Side-chain changes in a nanobody designed against ribonuclease VapC

The target was bacterial ribonuclease VapC: MYLLDTNVVSELRRASRADPRVLAWAHGVPTAALFISVITLLELEKGVLLAERRDPIQGAMLRAWLSGQVEPSFADRTLVIDAATAKRCAALHVPNPRPDRDSLIAATALEHGFAVVTRNVADFAGTGVAVLDPWLS

The starting nanobody, numbered sequentially along its chain, was: QVQLQESGGGLVQAGGSLRLSCAASGTTFPPLAMGWYRQAPGKERELVAGITLGGSAGYADSVKSRFTISRDNAKNTVYLQMNSLKPEDTAVYYCAAVVRSPLPGFYWGQGTQVTVSS

Predicted structure:
Amino acid sequence: MYLLDTNVVSELRRASRADPRVLAWAHGVPTAALFISVITLLELEKGVLLAERRDPIQGAMLRAWLSGQVEPSFADRTLVIDAATAKRCAALHVPNPRPDRDSLIAATALEHGFAVVTRNVADFAGTGVAVLDPWLS
Amino acid sequence: QVQLQESGGGLVQAGGSLRLSCAASGTTFPPLAMGWYRQAPGKERELVAGITLGGSAGYADSVKSRFTISRDNAKNTVYLQMNSLKPEDTAVYYCAAVVRSPLPGFYWGQGTQVTVSS
């Protein structure tokens, strides 16, 4: 079971233009094994809202992607941050704080026993979460 | 697998017209949105026109009033009617689509060359 970081979902958005190693990895994994965090949903929604302000037509294309494709595809596989996850996340900040987004994603994956799939392996160092970089496959 | 195939490019004199077509295959639902992008040598790919499943269309300022995007949902096809073509319209034109799929992503065609001579 895999928790996709935002950079992986953004790479998959490129589809035929995405890195072939990322595509091959994603196609080799059962869809039912692919999950996202509400933190990724937050980051994607922010990006679409910014695009809609800057360039309404590009924003509409990205909105179609997010609301019409990403959200339905992950409707049953979007992981929330509950109390247990929040307490686990707090433990990742002690004794050494780290960025909240990284600790929330790591804690979500740890709570479910999932690996984090990301280009930014170093962001998750020292959290104890299993990490996979699909750009190296 | 979803595939997009562009057609209709070619060489045309300034002031002329071309109609580009892009057919989406490998999907059971109409694309949620489709668009035309273009890329001239040494430049970044830019959005030229986009159209949603509901029929709302928009255009880059540089092509407004000269280009018209339309779609035929029964054929999963988008069209770009390009009138009053200028040499600066010379580029590779790429079709893009957002389709329902197990892996979310934009799907891109291979591109079709449009060359406008003076």

All structures and outcomes below were predicted by computation, and none was checked by experiment.

The mutation p.Gly35Met, when placed in the starting nanobody, shifted predicted binding unfavorably. Gly35, in the binder's first complementarity-determining region (CDR1), had only grazed target Met61. Methionine added a long, flexible side chain where there had been none, but the mutant could not be placed reliably on the target, so its contacts were unknown. The starting design remained the current lead.

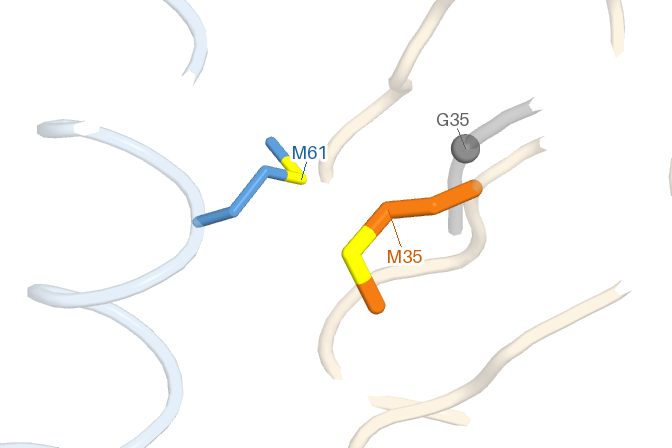
The site of p.Gly35Met beside target Met61, with the old residue in gray, the new side chain in orange and the target in blue. Only one of the repeated predictions is pictured each time, with dashes for its possible hydrogen bonds; only those that persist from model to model count as bonds in the text.

Applied together, p.Tyr59Phe and p.Ser101Arg were predicted to be highly detrimental to binding. Binder Tyr59 in CDR2 had lightly touched target Ile57, while Ser101 in CDR3 had made a backbone hydrogen bond to target Ser73. No dependable complex emerged for the mutant. A long, charged arginine may have disturbed the loop, but its effect could not be separated from loss of the tyrosine hydroxyl. Neither mutation was kept.

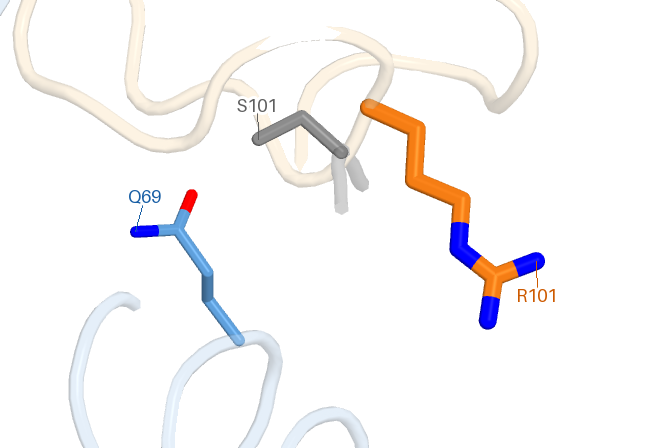
The site of p.Ser101Arg, shown with target Gln69.

The pair p.Gly35Met and p.Pro102Thr had essentially no effect on computed binding. This time binder Met35 packed against target Met61, while binder Phe106 lost its contact with that residue, suggesting an exchange of partners with no net gain. In CDR3, Thr102 brushed target Thr31 and Ser73 just as proline had. These contacts did not explain why Met35 was better tolerated alongside Thr102, and the current lead stayed unchanged.

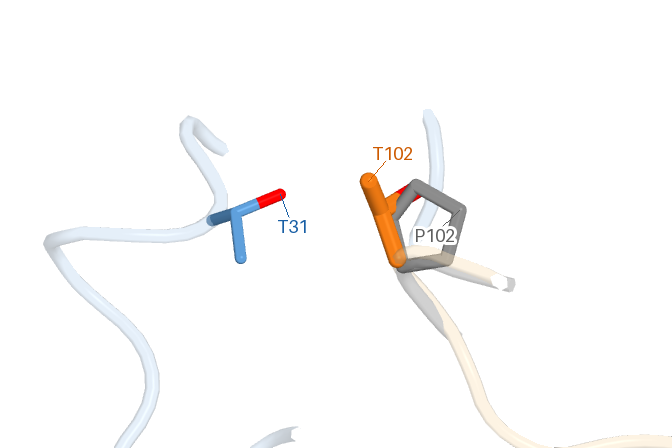
The site of p.Pro102Thr, shown with target Thr31.

In the presence of p.Phe29Gln and p.Val99Gly, modelled binding appeared diminished. Binder Phe29 in CDR1 had made no consistent target contact, whereas Val99 in CDR3 had hydrogen-bonded through its backbone to target Gln69. The mutant's position on the target was uncertain. Glycine can form the same backbone bond, but may have made the loop too flexible; removing the aromatic ring could equally have unsettled CDR1. Both mutations were dropped.

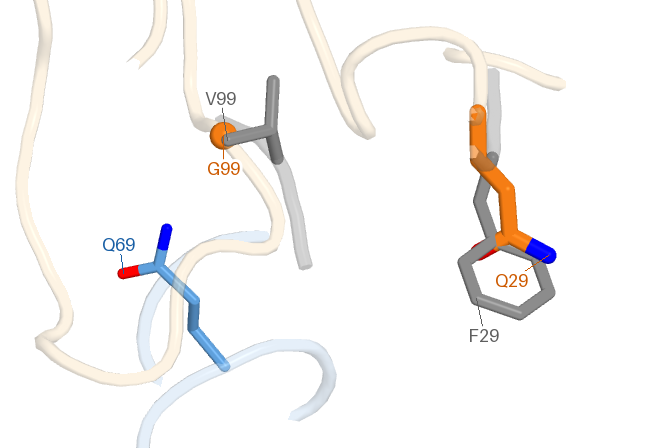
The sites of p.Val99Gly and p.Phe29Gln, shown with target Gln69.

When placed in the current lead, p.Met34Phe and p.Val98His shifted predicted binding sharply for the worse. Binder Met34 in CDR1 had made marginal contact with target Met61, and Val98 in CDR3 had rested against the target's helical residues Ala64, Trp65 and Gln69. No convincing binding arrangement remained. A larger, polar histidine plausibly fitted that surface poorly, although the rigid ring at position 34 may also have contributed. The pair was discarded.

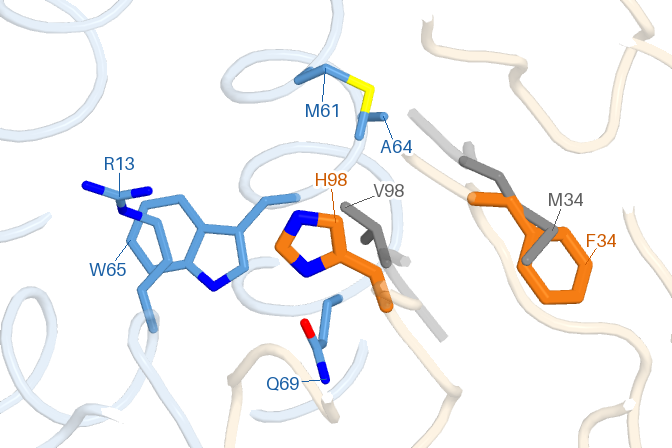
The sites of p.Val98His and p.Met34Phe, with target Arg13, Met61, Ala64, Trp65 and Gln69.

Applied to this binder, p.Leu32Thr and p.Gly58Ile were predicted to be strongly detrimental. Binder Leu32 in CDR1 had lain against target Gly68, where the absence of a side chain exposes the helix surface, and binder Gly58 in CDR2 had just reached target Ile57. The mutant had no well-defined placement and was not kept. Threonine might have covered the helix less well, or the branched isoleucine might have been hard to accommodate in place of glycine.

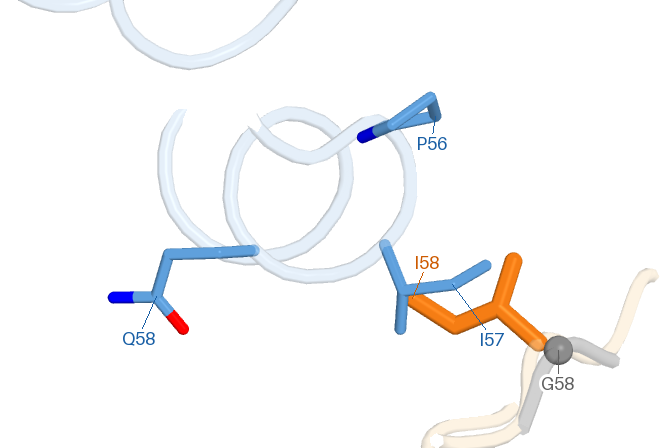
The site of p.Gly58Ile, with the mutant overlaid on the earlier design's pose beside target Pro56, Ile57 and Gln58.

The single mutation p.Thr52Leu improved predicted binding. Binder Thr52 in CDR2 had lacked any persistent contact with the target, whereas leucine reached far enough to touch target Ala60 lightly. A longer, nonpolar side chain suits the methyl group of alanine, although so faint a contact may not have accounted for the whole improvement. This mutant became the current lead.

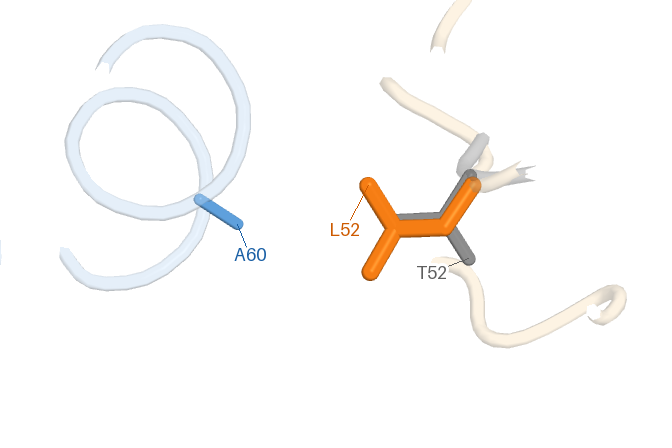
The site of p.Thr52Leu, shown with target Ala60.

In the presence of p.Val98Ile, modelled binding appeared unaffected. The binder's isoleucine preserved valine's packing against target Ala64, Trp65 and Gln69 and extended it to Met61. The site evidently had room for a slightly larger branched side chain, but the added contact brought no clear advantage. The current lead kept Val98.

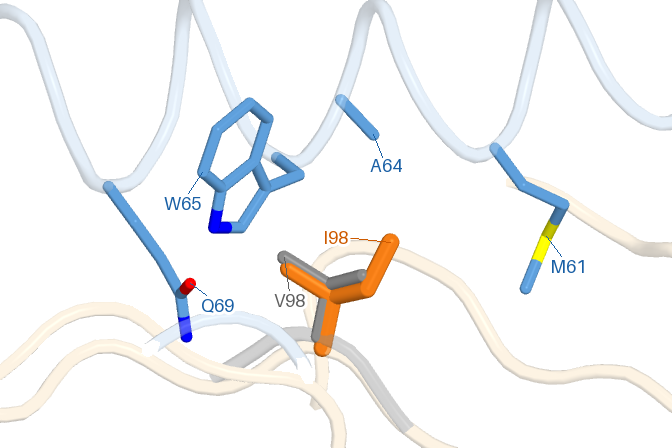
The site of p.Val98Ile, with target Met61, Ala64, Trp65 and Gln69.

Introduced into the current lead, p.Leu32Gln and p.Leu52Ile shifted computed binding unfavorably. Binder Gln32 still lay against target Gly68, but Ile52 lost the light contact that leucine had made with target Ala60. Isoleucine branches closer to the backbone, which may have directed its bulk away from the target. The greater polarity at position 32 could also have carried a cost, and both leucines were retained.

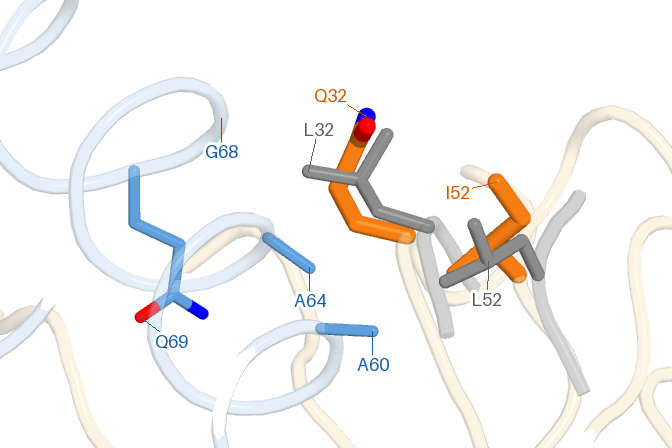
The sites of p.Leu32Gln and p.Leu52Ile, with target Ala60, Ala64, Gly68 and Gln69.

Applied to the current lead, p.Gly50Met was predicted to be highly beneficial for binding. Binder Gly50 in CDR2 had only skimmed target Ile57 and Met61; methionine packed against both and against Ala60. These residues lie along one face of a helix, and the flexible, nonpolar side chain probably filled vacant space over that hydrophobic patch. Farther away, binder Pro104 gained contact with target Ser73. The mutant, carrying Met50 and Leu52, became the current lead.

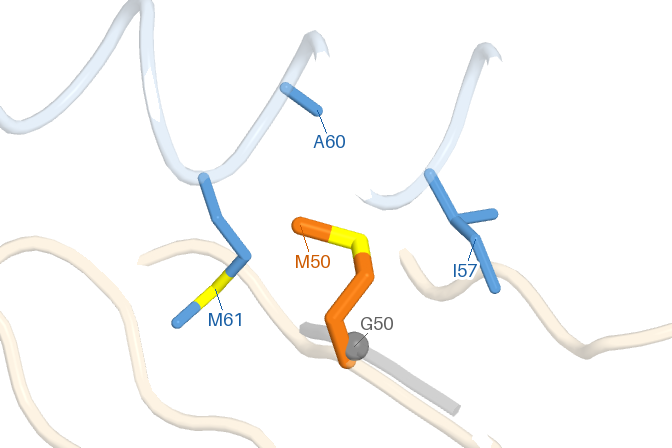
The site of p.Gly50Met, with target Ile57, Ala60 and Met61.

The mutation p.Tyr59Arg had no appreciable effect on predicted binding. Like the tyrosine before it, binder Arg59 made only glancing contact with target Ile57. That an aromatic side chain could give way to a charged one with so little consequence suggested a peripheral role for this CDR2 position. Tyr59 stayed in the current lead.

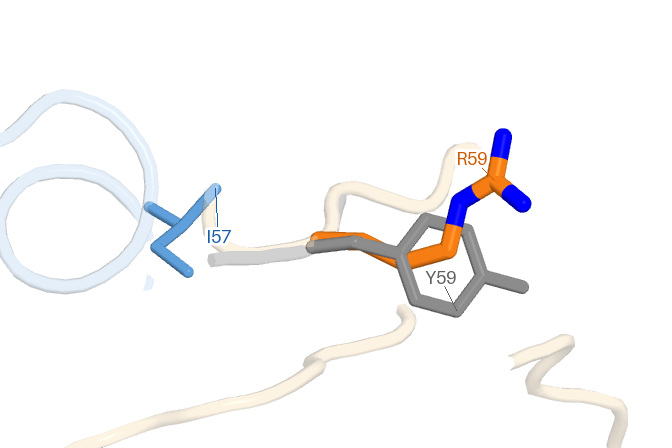
The site of p.Tyr59Arg, shown with target Ile57.

With p.Gly35Met and p.Val98Ile both present, modelled binding appeared diminished. Binder Met35 scarcely reached target Met61, and Ile98 met the same target residues as valine had. Elsewhere, the binder gained packing from Leu47 to target Met61, Pro102 to target Thr31 and Pro104 to target Trp65. However, target Gln58 lost its hydrogen bond to binder Tyr37 and its packing against both Tyr37 and Leu47. Loss of these framework contacts may have outweighed the gains, and the pair was not adopted.

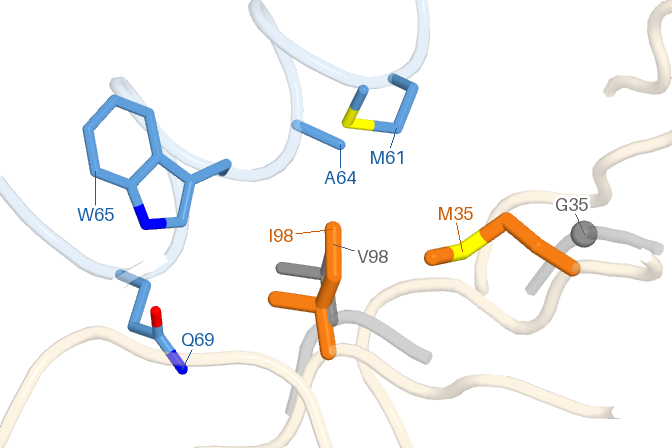
The sites of p.Val98Ile and p.Gly35Met, with target Met61, Ala64, Trp65 and Gln69.

When placed in the current lead, p.Val98Thr and p.Phe106Ile left predicted binding about where it was. Binder Thr98 kept contact with target Trp65 but gave up Ala64 and Gln69. Also in CDR3, Ile106 retained the backbone-to-backbone hydrogen bond with target Arg13 and packing against Arg13 and Trp65, while losing Met61 and Leu62. Binder Pro104 parted from target Phe74, and binder Gly105 lost its hydrogen bond to target Gln69. A new backbone hydrogen bond from Pro104 to target Trp65, and packing of binder Tyr107 against target Ala15, may have compensated. Neither mutation was carried forward.

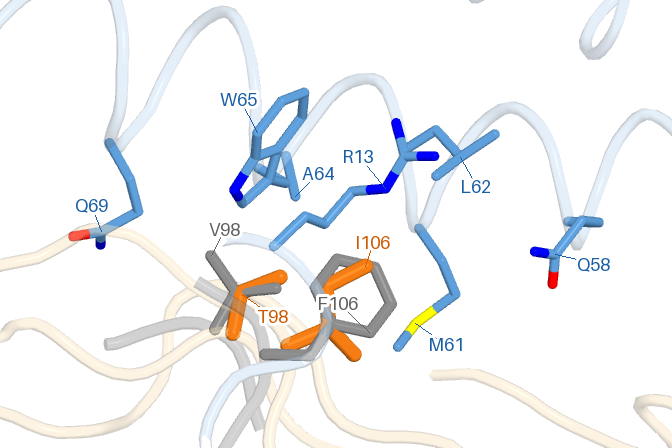
The sites of p.Phe106Ile and p.Val98Thr, with target residues including Arg13, Met61, Leu62, Trp65 and Gln69.

Applied alone, p.Ala96Tyr was predicted to be severely detrimental to binding. Binder Ala96, at the base of CDR3, had been in slight contact with target Met61. The mutant could not be positioned with confidence, so no new contacts were available to explain the result. A bulky ring in place of a methyl group may have crowded the interface or displaced the loop. Alanine was retained.

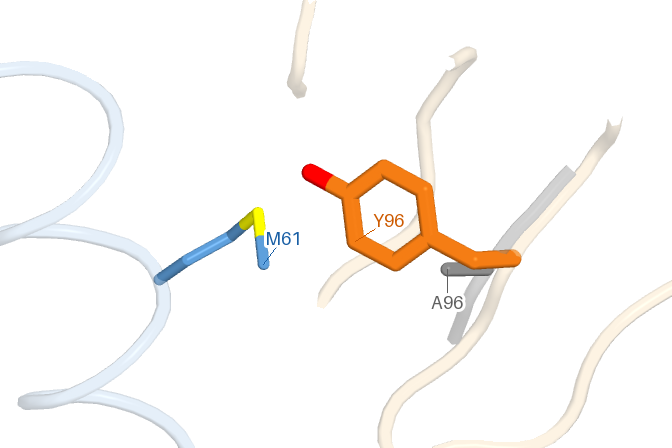
The site of p.Ala96Tyr, shown with target Met61.

Together, p.Val99Ile and p.Arg100Pro improved computed binding. In the binder's CDR3, Ile99 preserved the backbone hydrogen bond to target Gln69, and Pro100 brushed target Gly68, whereas arginine had made no lasting contact. Binder Pro104 lost its packing against target Ser73. These small differences did not readily explain the gain. Proline restricts the backbone and may have steadied the loop, but neither mutation was tested alone. Both entered the current lead.

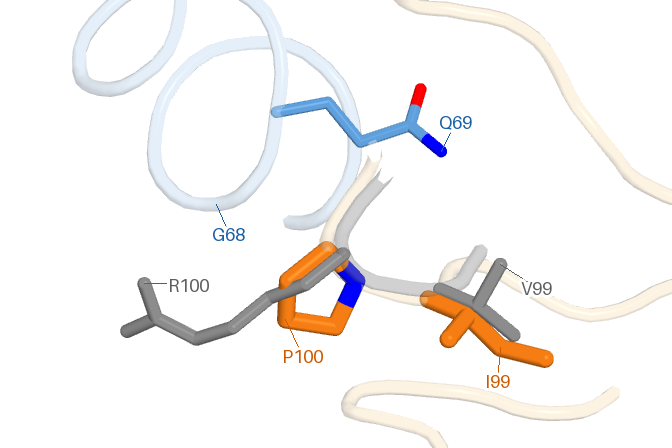
The sites of p.Val99Ile and p.Arg100Pro, with target Gly68 and Gln69.

In the presence of p.Phe106Asp, predicted binding appeared diminished. Binder Asp106 kept the backbone hydrogen bond with target Arg13 and formed a salt bridge with the same residue. It gave up the ring's packing against target Arg13, Met61 and Trp65, and binder Pro104 lost its packing against target Gln69. The charge pair apparently did not repay the loss of nonpolar contact, consistent with the earlier tolerance of isoleucine, which had still reached Arg13 and Trp65. Phe106 was kept.

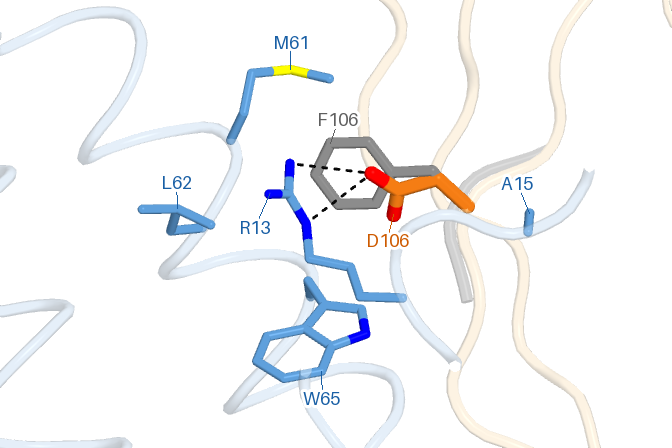
The site of p.Phe106Asp, with target Arg13, Ala15, Met61, Leu62 and Trp65.

The best design overall carried p.Gly50Met, p.Thr52Leu, p.Val99Ile and p.Arg100Pro. It was predicted to bind far better than the starting nanobody, and its interface was modelled with confidence.

Its sequence was: QVQLQESGGGLVQAGGSLRLSCAASGTTFPPLAMGWYRQAPGKERELVAMILLGGSAGYADSVKSRFTISRDNAKNTVYLQMNSLKPEDTAVYYCAAVIPSPLPGFYWGQGTQVTVSS

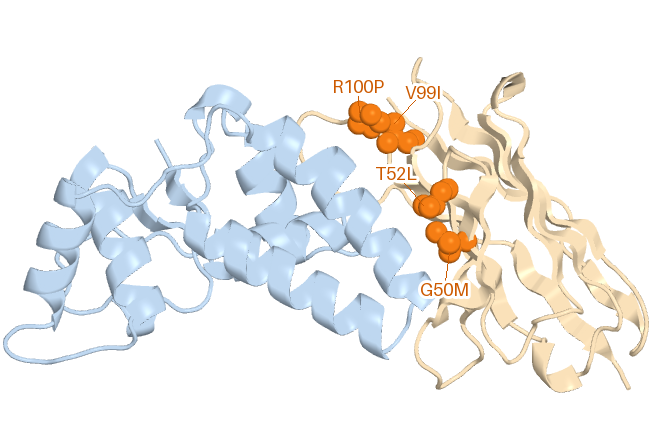
The whole final complex, with the target in pale blue, the binder in pale orange and the side chains that differ from the start as orange spheres.

The predictions favored a binder that covered the target's helical surface with nonpolar side chains. The clearest gain came from methionine at binder position 50, over target Ile57, Ala60 and Met61, with a smaller one from leucine at position 52. Around this patch, binder Leu32 covered target Gly68, framework Leu47 met target Ile57 and Gln58, and framework Tyr37 supplied a hydrogen bond to Gln58 that seemed worth preserving.

In CDR3, the favored design made backbone hydrogen bonds from positions 99 and 105 to target Gln69, from 101 to target Ser73 and from 106 to target Arg13, with Ile99 and Pro100 preferred as a pair. Target Trp65 was met by a compact branched side chain at binder position 98, proline at 104 and a hydrophobic side chain at 106.

The predictions argued against tyrosine at binder position 96 and against trading the packing at 106 for a salt bridge, and no mutant containing Met35 improved on the current lead. His98, Gly99, Arg101, Ile58 and polar replacements of Leu32 occurred only in unfavorable pairs, so they and their partner mutations warranted caution without individual blame. Added bulk was favored most where it reached a hydrophobic patch on the target while leaving the surrounding hydrogen bonds intact.